Mutating a nanobody against a DUF433 domain protein

The nanobody covered a patch of helices and adjoining loops on a DUF433 domain-containing protein from Haliscomenobacter sp., a surface that mixed aromatic and aliphatic side chains with acidic and amide groups.

Target sequence: MLFIALSNNFMDLNKTAMTALQKVEALLSEFTPGERAMLIQKVADGDAQAFLGIEKTLGVCGGSACIIPTRIPVWSLVASKKLGFNDAELLENYPTLRQQDLDNAWNYYLIYQKEIESKMLQNNEA

Starting nanobody: QVQLQESGGGLVQAGGSLRLSCAASGNNFRLINAGWYRQAPGKEREFVAAIELPFIINYADSVKGRFTISRDNAKNTVYLQMNSLKPEDTAVYYCASGLNRYWGQGTQVTVSS

Here is the predicted structure of the unmutated complex.
Amino acid sequence: MLFIALSNNFMDLNKTAMTALQKVEALLSEFTPGERAMLIQKVADGDAQAFLGIEKTLGVCGGSACIIPTRIPVWSLVASKKLGFNDAELLENYPTLRQQDLDNAWNYYLIYQKEIESKMLQNNEA
Amino acid sequence: QVQLQESGGGLVQAGGSLRLSCAASGNNFRLINAGWYRQAPGKEREFVAAIELPFIINYADSVKGRFTISRDNAKNTVYLQMNSLKPEDTAVYYCASGLNRYWGQGTQVTVSS
Repeated sequence: MLFIALSNNFMDLNKTAMTALQKVEALLSEFTPGERAMLIQKVADGDAQAFLGIEKTLGVCGGSACIIPTRIPVWSLVASKKLGFNDAELLENYPTLRQQDLDNAWNYYLIYQKEIESKMLQNNEA
Repeated sequence: QVQLQESGGGLVQAGGSLRLSCAASGNNFRLINAGWYRQAPGKEREFVAAIELPFIINYADSVKGRFTISRDNAKNTVYLQMNSLKPEDTAVYYCASGLNRYWGQGTQVTVSS
């Protein structure tokens, strides 16, 4: 698998810019149970590093994706990044985090962008 | 090397107002989270207010509606506007940041009857 989400042979057959994830979802109904099992294993092997230490747990951060064992939500880190704070500044403000935690958060955001952006909008209500 | 410096404390009559400031400096530290705590003589330090990006603000019940926390990112400073002050607000007020890793030296607030 390519360094980007799921394909190095990506062809954009549609000007509405289907993501690699959307193309995979369209193909899933054609997979045999054995092929689905193999895909799950490949995704788990590739994703374990990307989501290490991030959980969505009822009663923690309102169920938002958070860096464990901290109570620091991914959406808060992304919001700070969008305000122009760099990784070094974030690590200085969050001494319980390591660079790997930030890398995991950025990868999570790339995959679950709509989820995270929705959380940022909900928390801009004052 | 990160330093937090409080200012704006003093003596004020009950019903009056004060604005406390907490300026951060050192290591190019830019405030993301900050809080105000206070400690009256003979009492434990207690939480007053906290602010975290983007807009997470919390207050102790005893100060809700009277105190307002705010920030000025350009000045790397957090403020506590204290209105309708009462004698029970008398304390040393401390600023903290970096999830309470960094603390200021404190500023005295005295509210007289």

All structures and outcomes here were computed predictions, not measurements. Residues are numbered sequentially along each chain, without an antibody scheme.

At the start, the binder's CDR1 lay against the target's Phe85, Glu89 and Asn93, CDR2 reached Trp75, Ala79 and Asn124, and CDR3 met Glu92, Tyr94 and Pro95. Each trial mutated the best design so far, called the reference, and was compared with it.

Applied to the reference, F29P+I32L+G98D was predicted to strongly disfavor binding. In CDR1, Phe29 had rested against the target's Glu92 and Asn93, and Ile32 against Phe85, Leu90, Asn93 and Tyr94. The variant could not be placed reliably. Proline may have distorted the loop, or Asp98 in CDR3 may have been repelled by the target's Glu92, but the effects could not be separated.

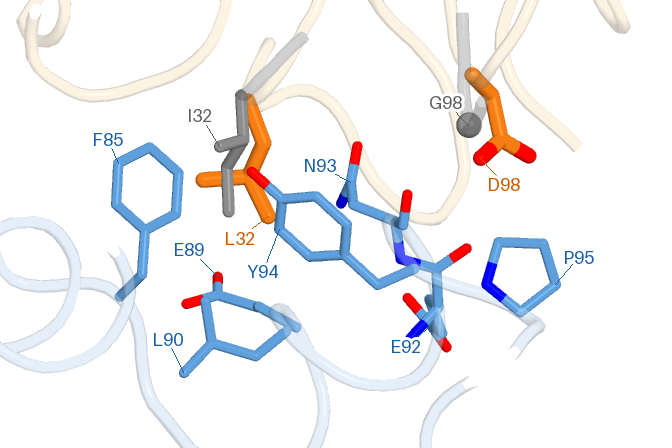
I32L and G98D near the target's Phe85, Glu92 and Asn93, with old side chains gray, new ones orange and target residues blue. Throughout, dashed lines are the polar contacts of just the one model drawn; the text goes by what most predictions agree on, which may be fewer bonds.

The F29Y+L53I+G98T mutations compromised predicted affinity for the target. Leu53 in CDR2 had only grazed the target's Ser76 and Ser80, and Gly98 had only grazed Glu92, Asn93 and Pro95. Although two of the substitutions were conservative, no dependable binding pose emerged, and the contacts did not reveal why.

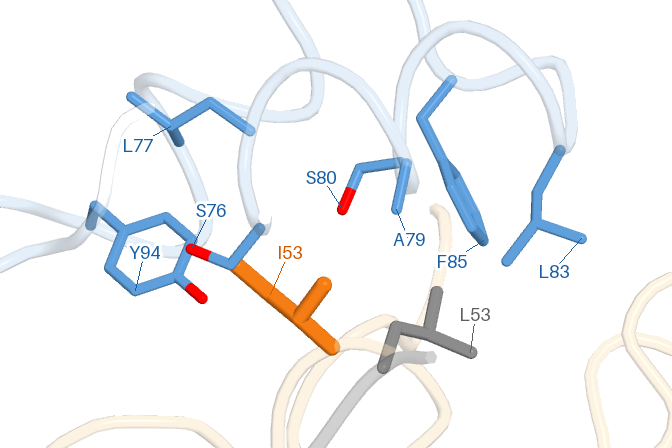
L53I beside the target's Ser76, Ser80 and Leu83.

Incorporating F55W left predicted affinity about the same. Phe55 in CDR2 had leaned on the target's Asn124, while tryptophan merely brushed Leu83 and Asn124. The larger ring apparently found no snug fit, and the starting design remained the reference.

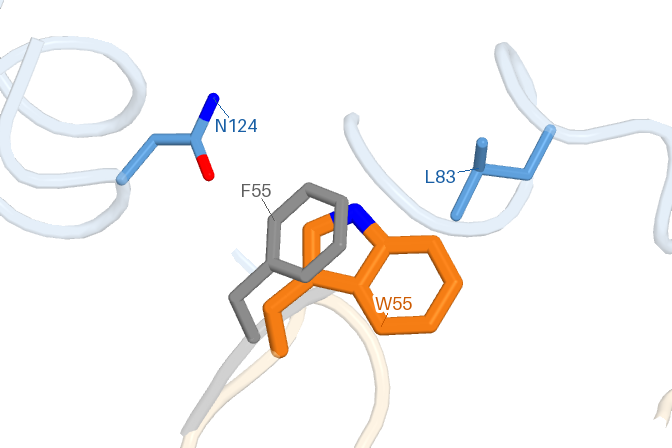
F55W near the target's Leu83 and Asn124, with the old binder overlaid on the new pose.

R30N+I32H appeared, in the model, to severely impair binding. The binder's Arg30 had formed a salt bridge with the target's Glu89 and a hydrogen bond to the Gly84 backbone. Asparagine is shorter and uncharged, and histidine brought polar atoms to the largely hydrophobic site of Ile32. Either could explain why the complex became uncertain.

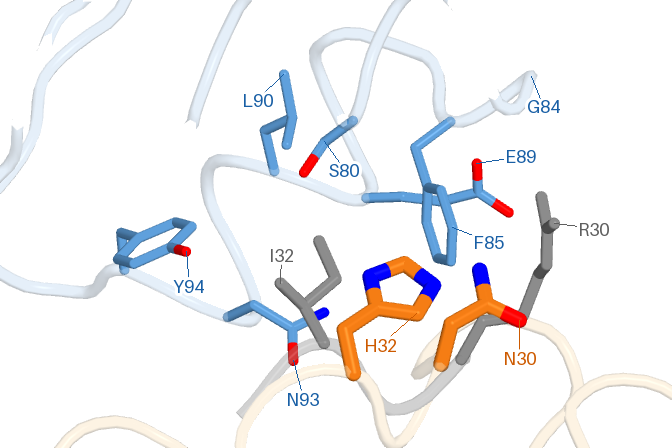
R30N and I32H near the target's Gly84, Phe85 and Glu89, overlaid on the earlier pose.

According to the prediction, G98A made the binder better at holding the target. Glycine had made only glancing contact, whereas alanine settled against the target's Asn93. The binder's Tyr102 also gained packing with Glu92, though Arg30 lost some with Glu89. The methyl group probably filled a small gap and may have steadied CDR3. This variant became the reference.

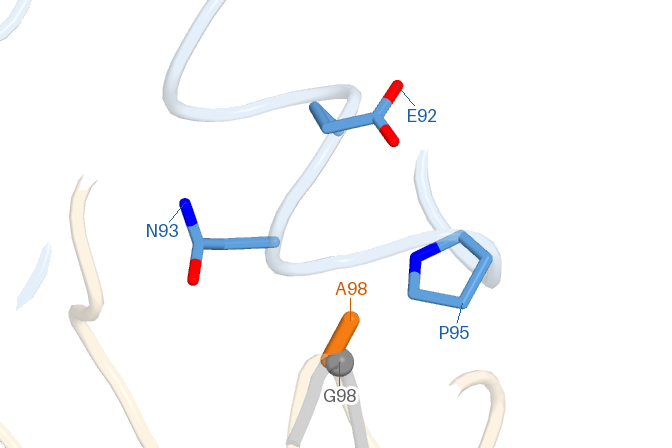
G98A beside the target's Glu92, Asn93 and Pro95.

Applied to this reference, F29N+L99N+Y102H was expected to weigh heavily against binding. It replaced the binder's Phe29, the Leu99 that lay against the target's Tyr94 and Pro95, and the Tyr102 that hydrogen-bonded to Glu92. No trustworthy pose was found, perhaps because so much nonpolar surface was lost at once.

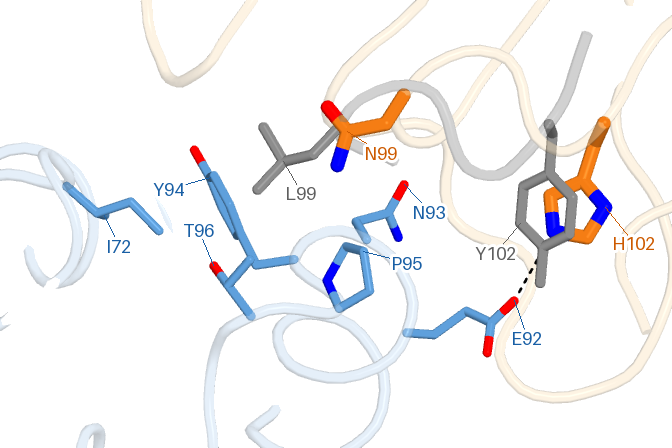
L99N and Y102H near the target's Glu92, Tyr94 and Pro95.

The F29R+F55S+L99W mutations weakened computed affinity. Neither Arg29 nor Ser55 held a stable contact, and Trp99 kept the target's Tyr94 but not Pro95. The binder shifted, bringing its Val2 to the target's Glu92 and its Asn28 to Ala88 and Glu89. These gains apparently did not repay the losses, which included the binder's Ile32 leaving Leu90, Pro54 leaving Trp75, and Asn33 giving up its hydrogen bond to the Asn93 backbone.

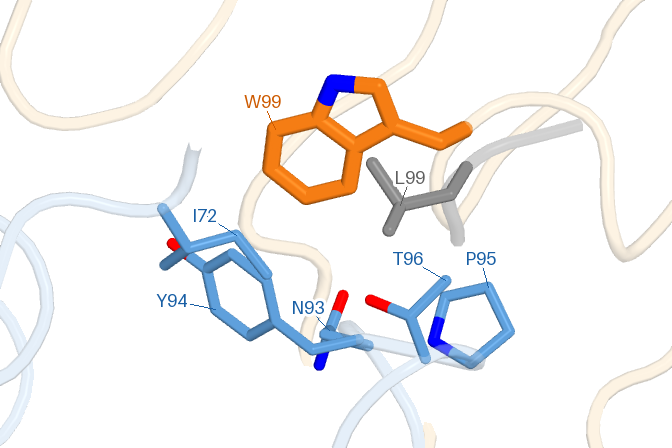
L99W beside the target's Tyr94 and Pro95.

Incorporating F55V+L99A was predicted to reduce affinity. Valine lost the contact Phe55 had made with the target's Asn124, and alanine reached Pro95 but no longer Tyr94. The binder's Arg101 gained a hydrogen bond to the Glu92 backbone, seemingly too little to offset two shortened side chains.

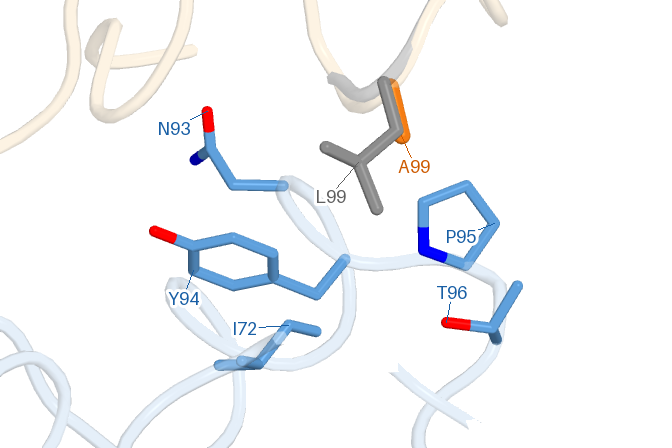
L99A beside the target's Tyr94 and Pro95.

F29H+R30T+L31A appeared to greatly impair modelled binding. The binder's Leu31 had scarcely met the target, but Phe29 had covered Glu92 and Asn93, and threonine could not reproduce the salt bridge from Arg30 to Glu89. With three neighboring CDR1 residues changed and no reliable pose, the cause remained unresolved.

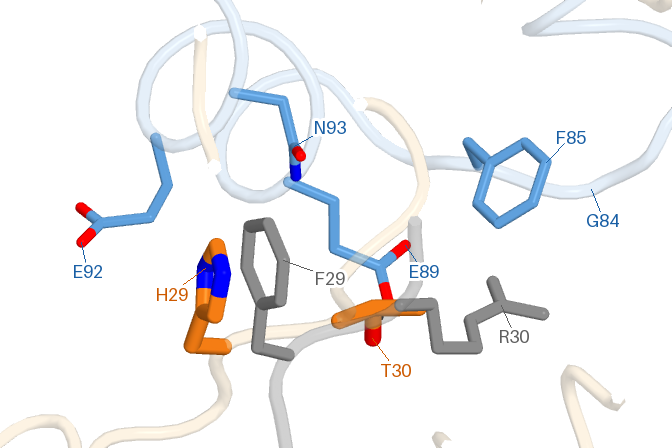
F29H and R30T near the target's Phe85, Glu89 and Asn93.

According to the prediction, L53G+P54I improved the binder's hold on the target. In the reference, Leu53 had contacted the target's Leu83 and Phe85 and hydrogen-bonded through its backbone to Ser76, while Pro54 had touched Trp75 and Ala79. Now Gly53 made little contact, and Ile54 took over the Ser76 bond and nestled against Ala79, Ser80 and Leu83. The binder also gained a backbone hydrogen bond from Glu52 to Tyr94, and its Ile56 reached the target's Pro73. Adding glycine and removing proline plausibly let CDR2 reseat on the helix. Both mutations were carried forward.

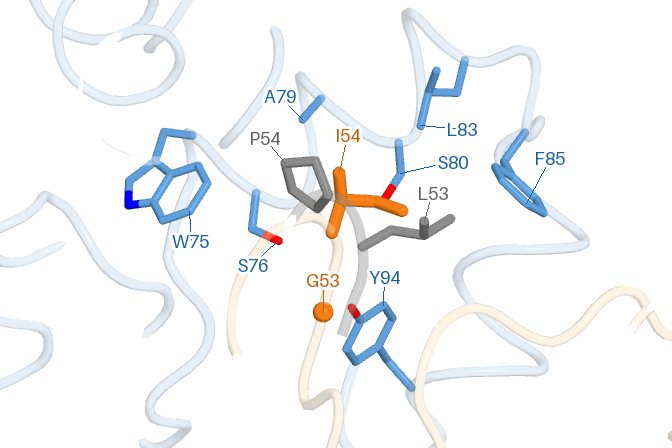
L53G and P54I against the target's Ser76, Ala79, Ser80 and Leu83.

Applied to the new reference, L99S disfavored binding in the prediction. Serine kept contact with the target's Pro95 and hydrogen-bonded to the Asn93 backbone, but gave up leucine's packing with Tyr94. The binder's hydrogen bonds from Arg30 to Gly84 and from Glu52 to Tyr94 also disappeared. In this setting, the new polar contact seemed a poor trade.

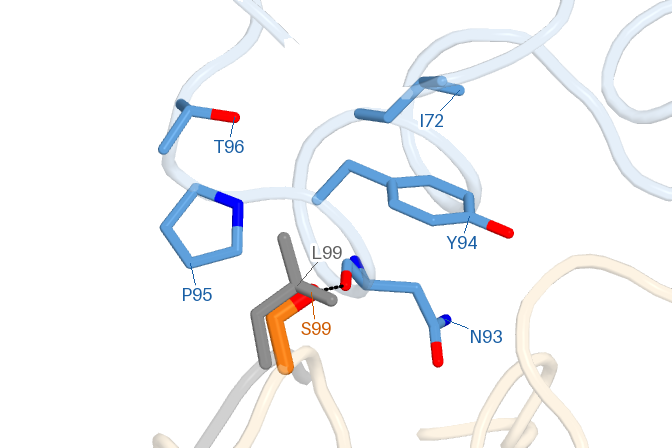
L99S beside the target's Asn93, Tyr94 and Pro95.

The E52P+F55Y+L99S mutations boosted predicted affinity for the target. Pro52 retained the backbone hydrogen bond to the target's Tyr94, and Tyr55 added Ala79 to the Trp75, Asn123 and Asn124 contacts that Phe55 had by then. Ser99 bonded to the Asn93 backbone as before, and now also through its own backbone. In CDR1, Asn33 gained a backbone hydrogen bond to Asn93 and contact with Tyr94, while Ile32 reached Glu89. Since L99S alone had been unfavorable, the gain presumably depended on one or both CDR2 changes, perhaps through proline stiffening the loop. All three entered the reference.

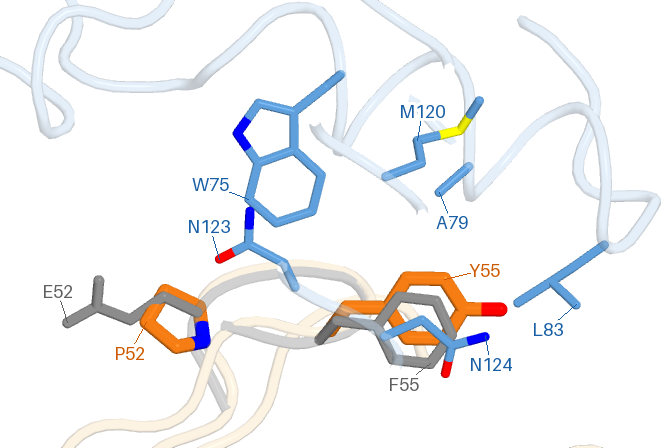
E52P and F55Y, with the target's Trp75, Ala79, Asn123 and Asn124.

Incorporating Y102F sharply reduced expected affinity. Tyr102 in CDR3 had both lain against and hydrogen-bonded to the target's Glu92, and with phenylalanine the binder had no convincing pose. Only a hydroxyl had been removed, which suggested that its bond to the glutamate was an important anchor.

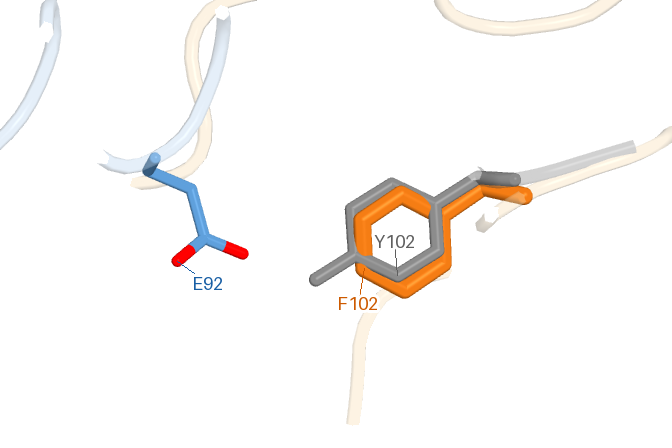
Y102F beside the target's Glu92, overlaid on the earlier pose.

G53N appeared to have little effect on computed binding. Where glycine had skimmed the target's Ser76 and Tyr94, asparagine hydrogen-bonded to Tyr94. The binder's Tyr55 also reached Leu83 and its framework Asn73 reached Phe85, but Asn33 lost its backbone bond to Asn93. Gains and losses seemingly cancelled, and the reference kept glycine.

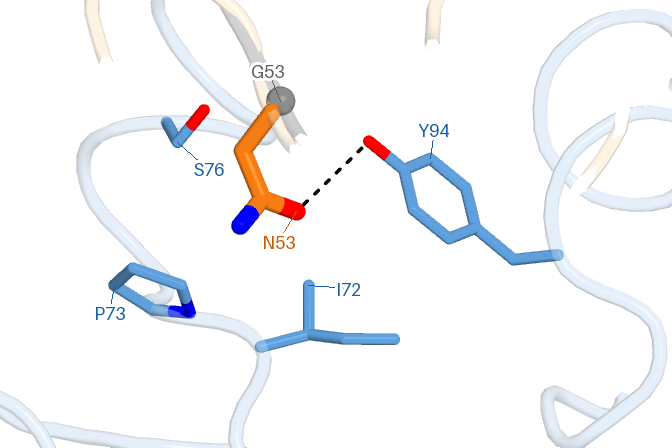
G53N near the target's Ser76 and Tyr94.

According to the prediction, I32K made the binder far worse at holding the target. Ile32 had sat among the target's Phe85, Glu89, Leu90, Asn93 and Tyr94, and the lysine variant could not be positioned with confidence. Despite the nearby glutamate, burying a charge among those nonpolar side chains was probably costly.

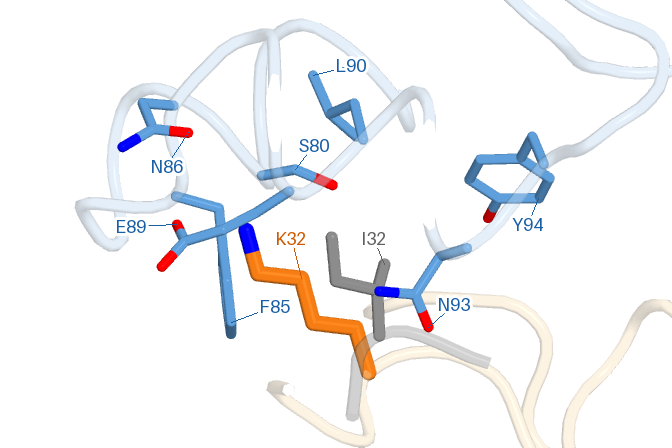
I32K among the target's Phe85, Glu89, Leu90 and Tyr94, overlaid on the earlier pose.

Applied to the reference, R30H was predicted to strongly disfavor binding. Histidine still touched the target's Phe85 and Glu89 and kept the backbone hydrogen bond to Asn93, but the salt bridge to Glu89 and the bond to Gly84 were gone. Packing alone apparently could not replace arginine's reach and charge.

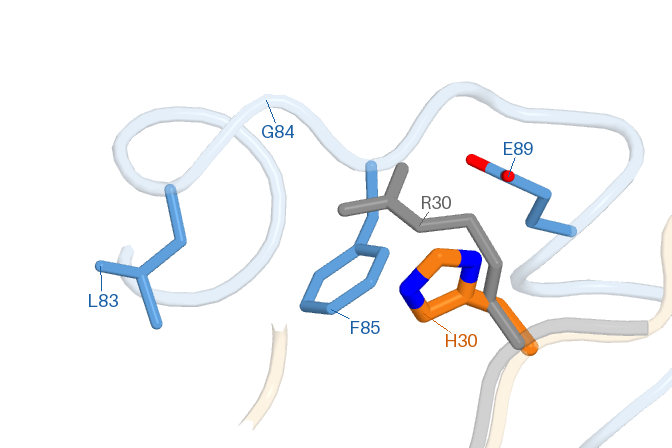
R30H near the target's Gly84, Phe85 and Glu89.

The best design overall carried E52P+L53G+P54I+F55Y+G98A+L99S. Its interface was modelled with confidence, and it was predicted to bind far better than the starting nanobody.

Final nanobody: QVQLQESGGGLVQAGGSLRLSCAASGNNFRLINAGWYRQAPGKEREFVAAIPGIYIINYADSVKGRFTISRDNAKNTVYLQMNSLKPEDTAVYYCASASNRYWGQGTQVTVSS

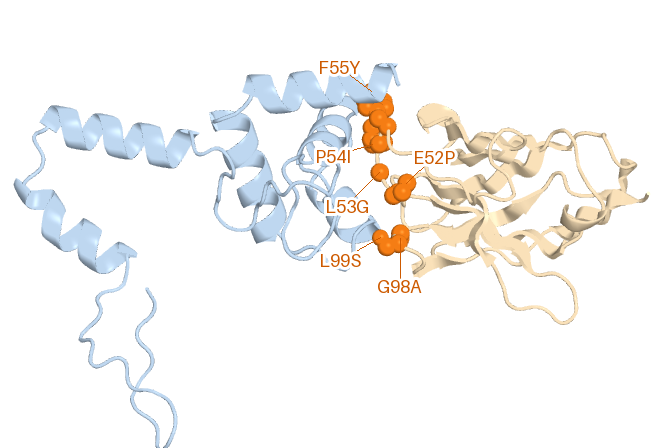
The final complex, with the target pale blue, the binder pale orange and side chains that differ from the start as orange spheres.

For this target, the predictions favored a binder anchored on the stretch from Gly84 to Pro95. They favored a long, positively charged arginine at binder position 30 for the target's Glu89, a hydrophobic isoleucine at 32 among Phe85, Leu90 and Tyr94, and a tyrosine at 102 to hydrogen-bond with Glu92. Binder residues 30, 32, 33 and 99 all hydrogen-bonded with the target's Asn93, and a small alanine at 98 fitted against it. Phe29 was best retained, although it was never changed alone.

Along the target's Trp75 to Leu83 helix, the predictions favored the binder's Ile54 paired with Gly53 or Asn53, and an aromatic ring at 55. Ser99 was favored only in company with Pro52 and Tyr55. The changes to avoid were a shorter, uncharged residue at 30, a charge at 32, loss of the hydroxyl at 102 and, less certainly, a small side chain at 55.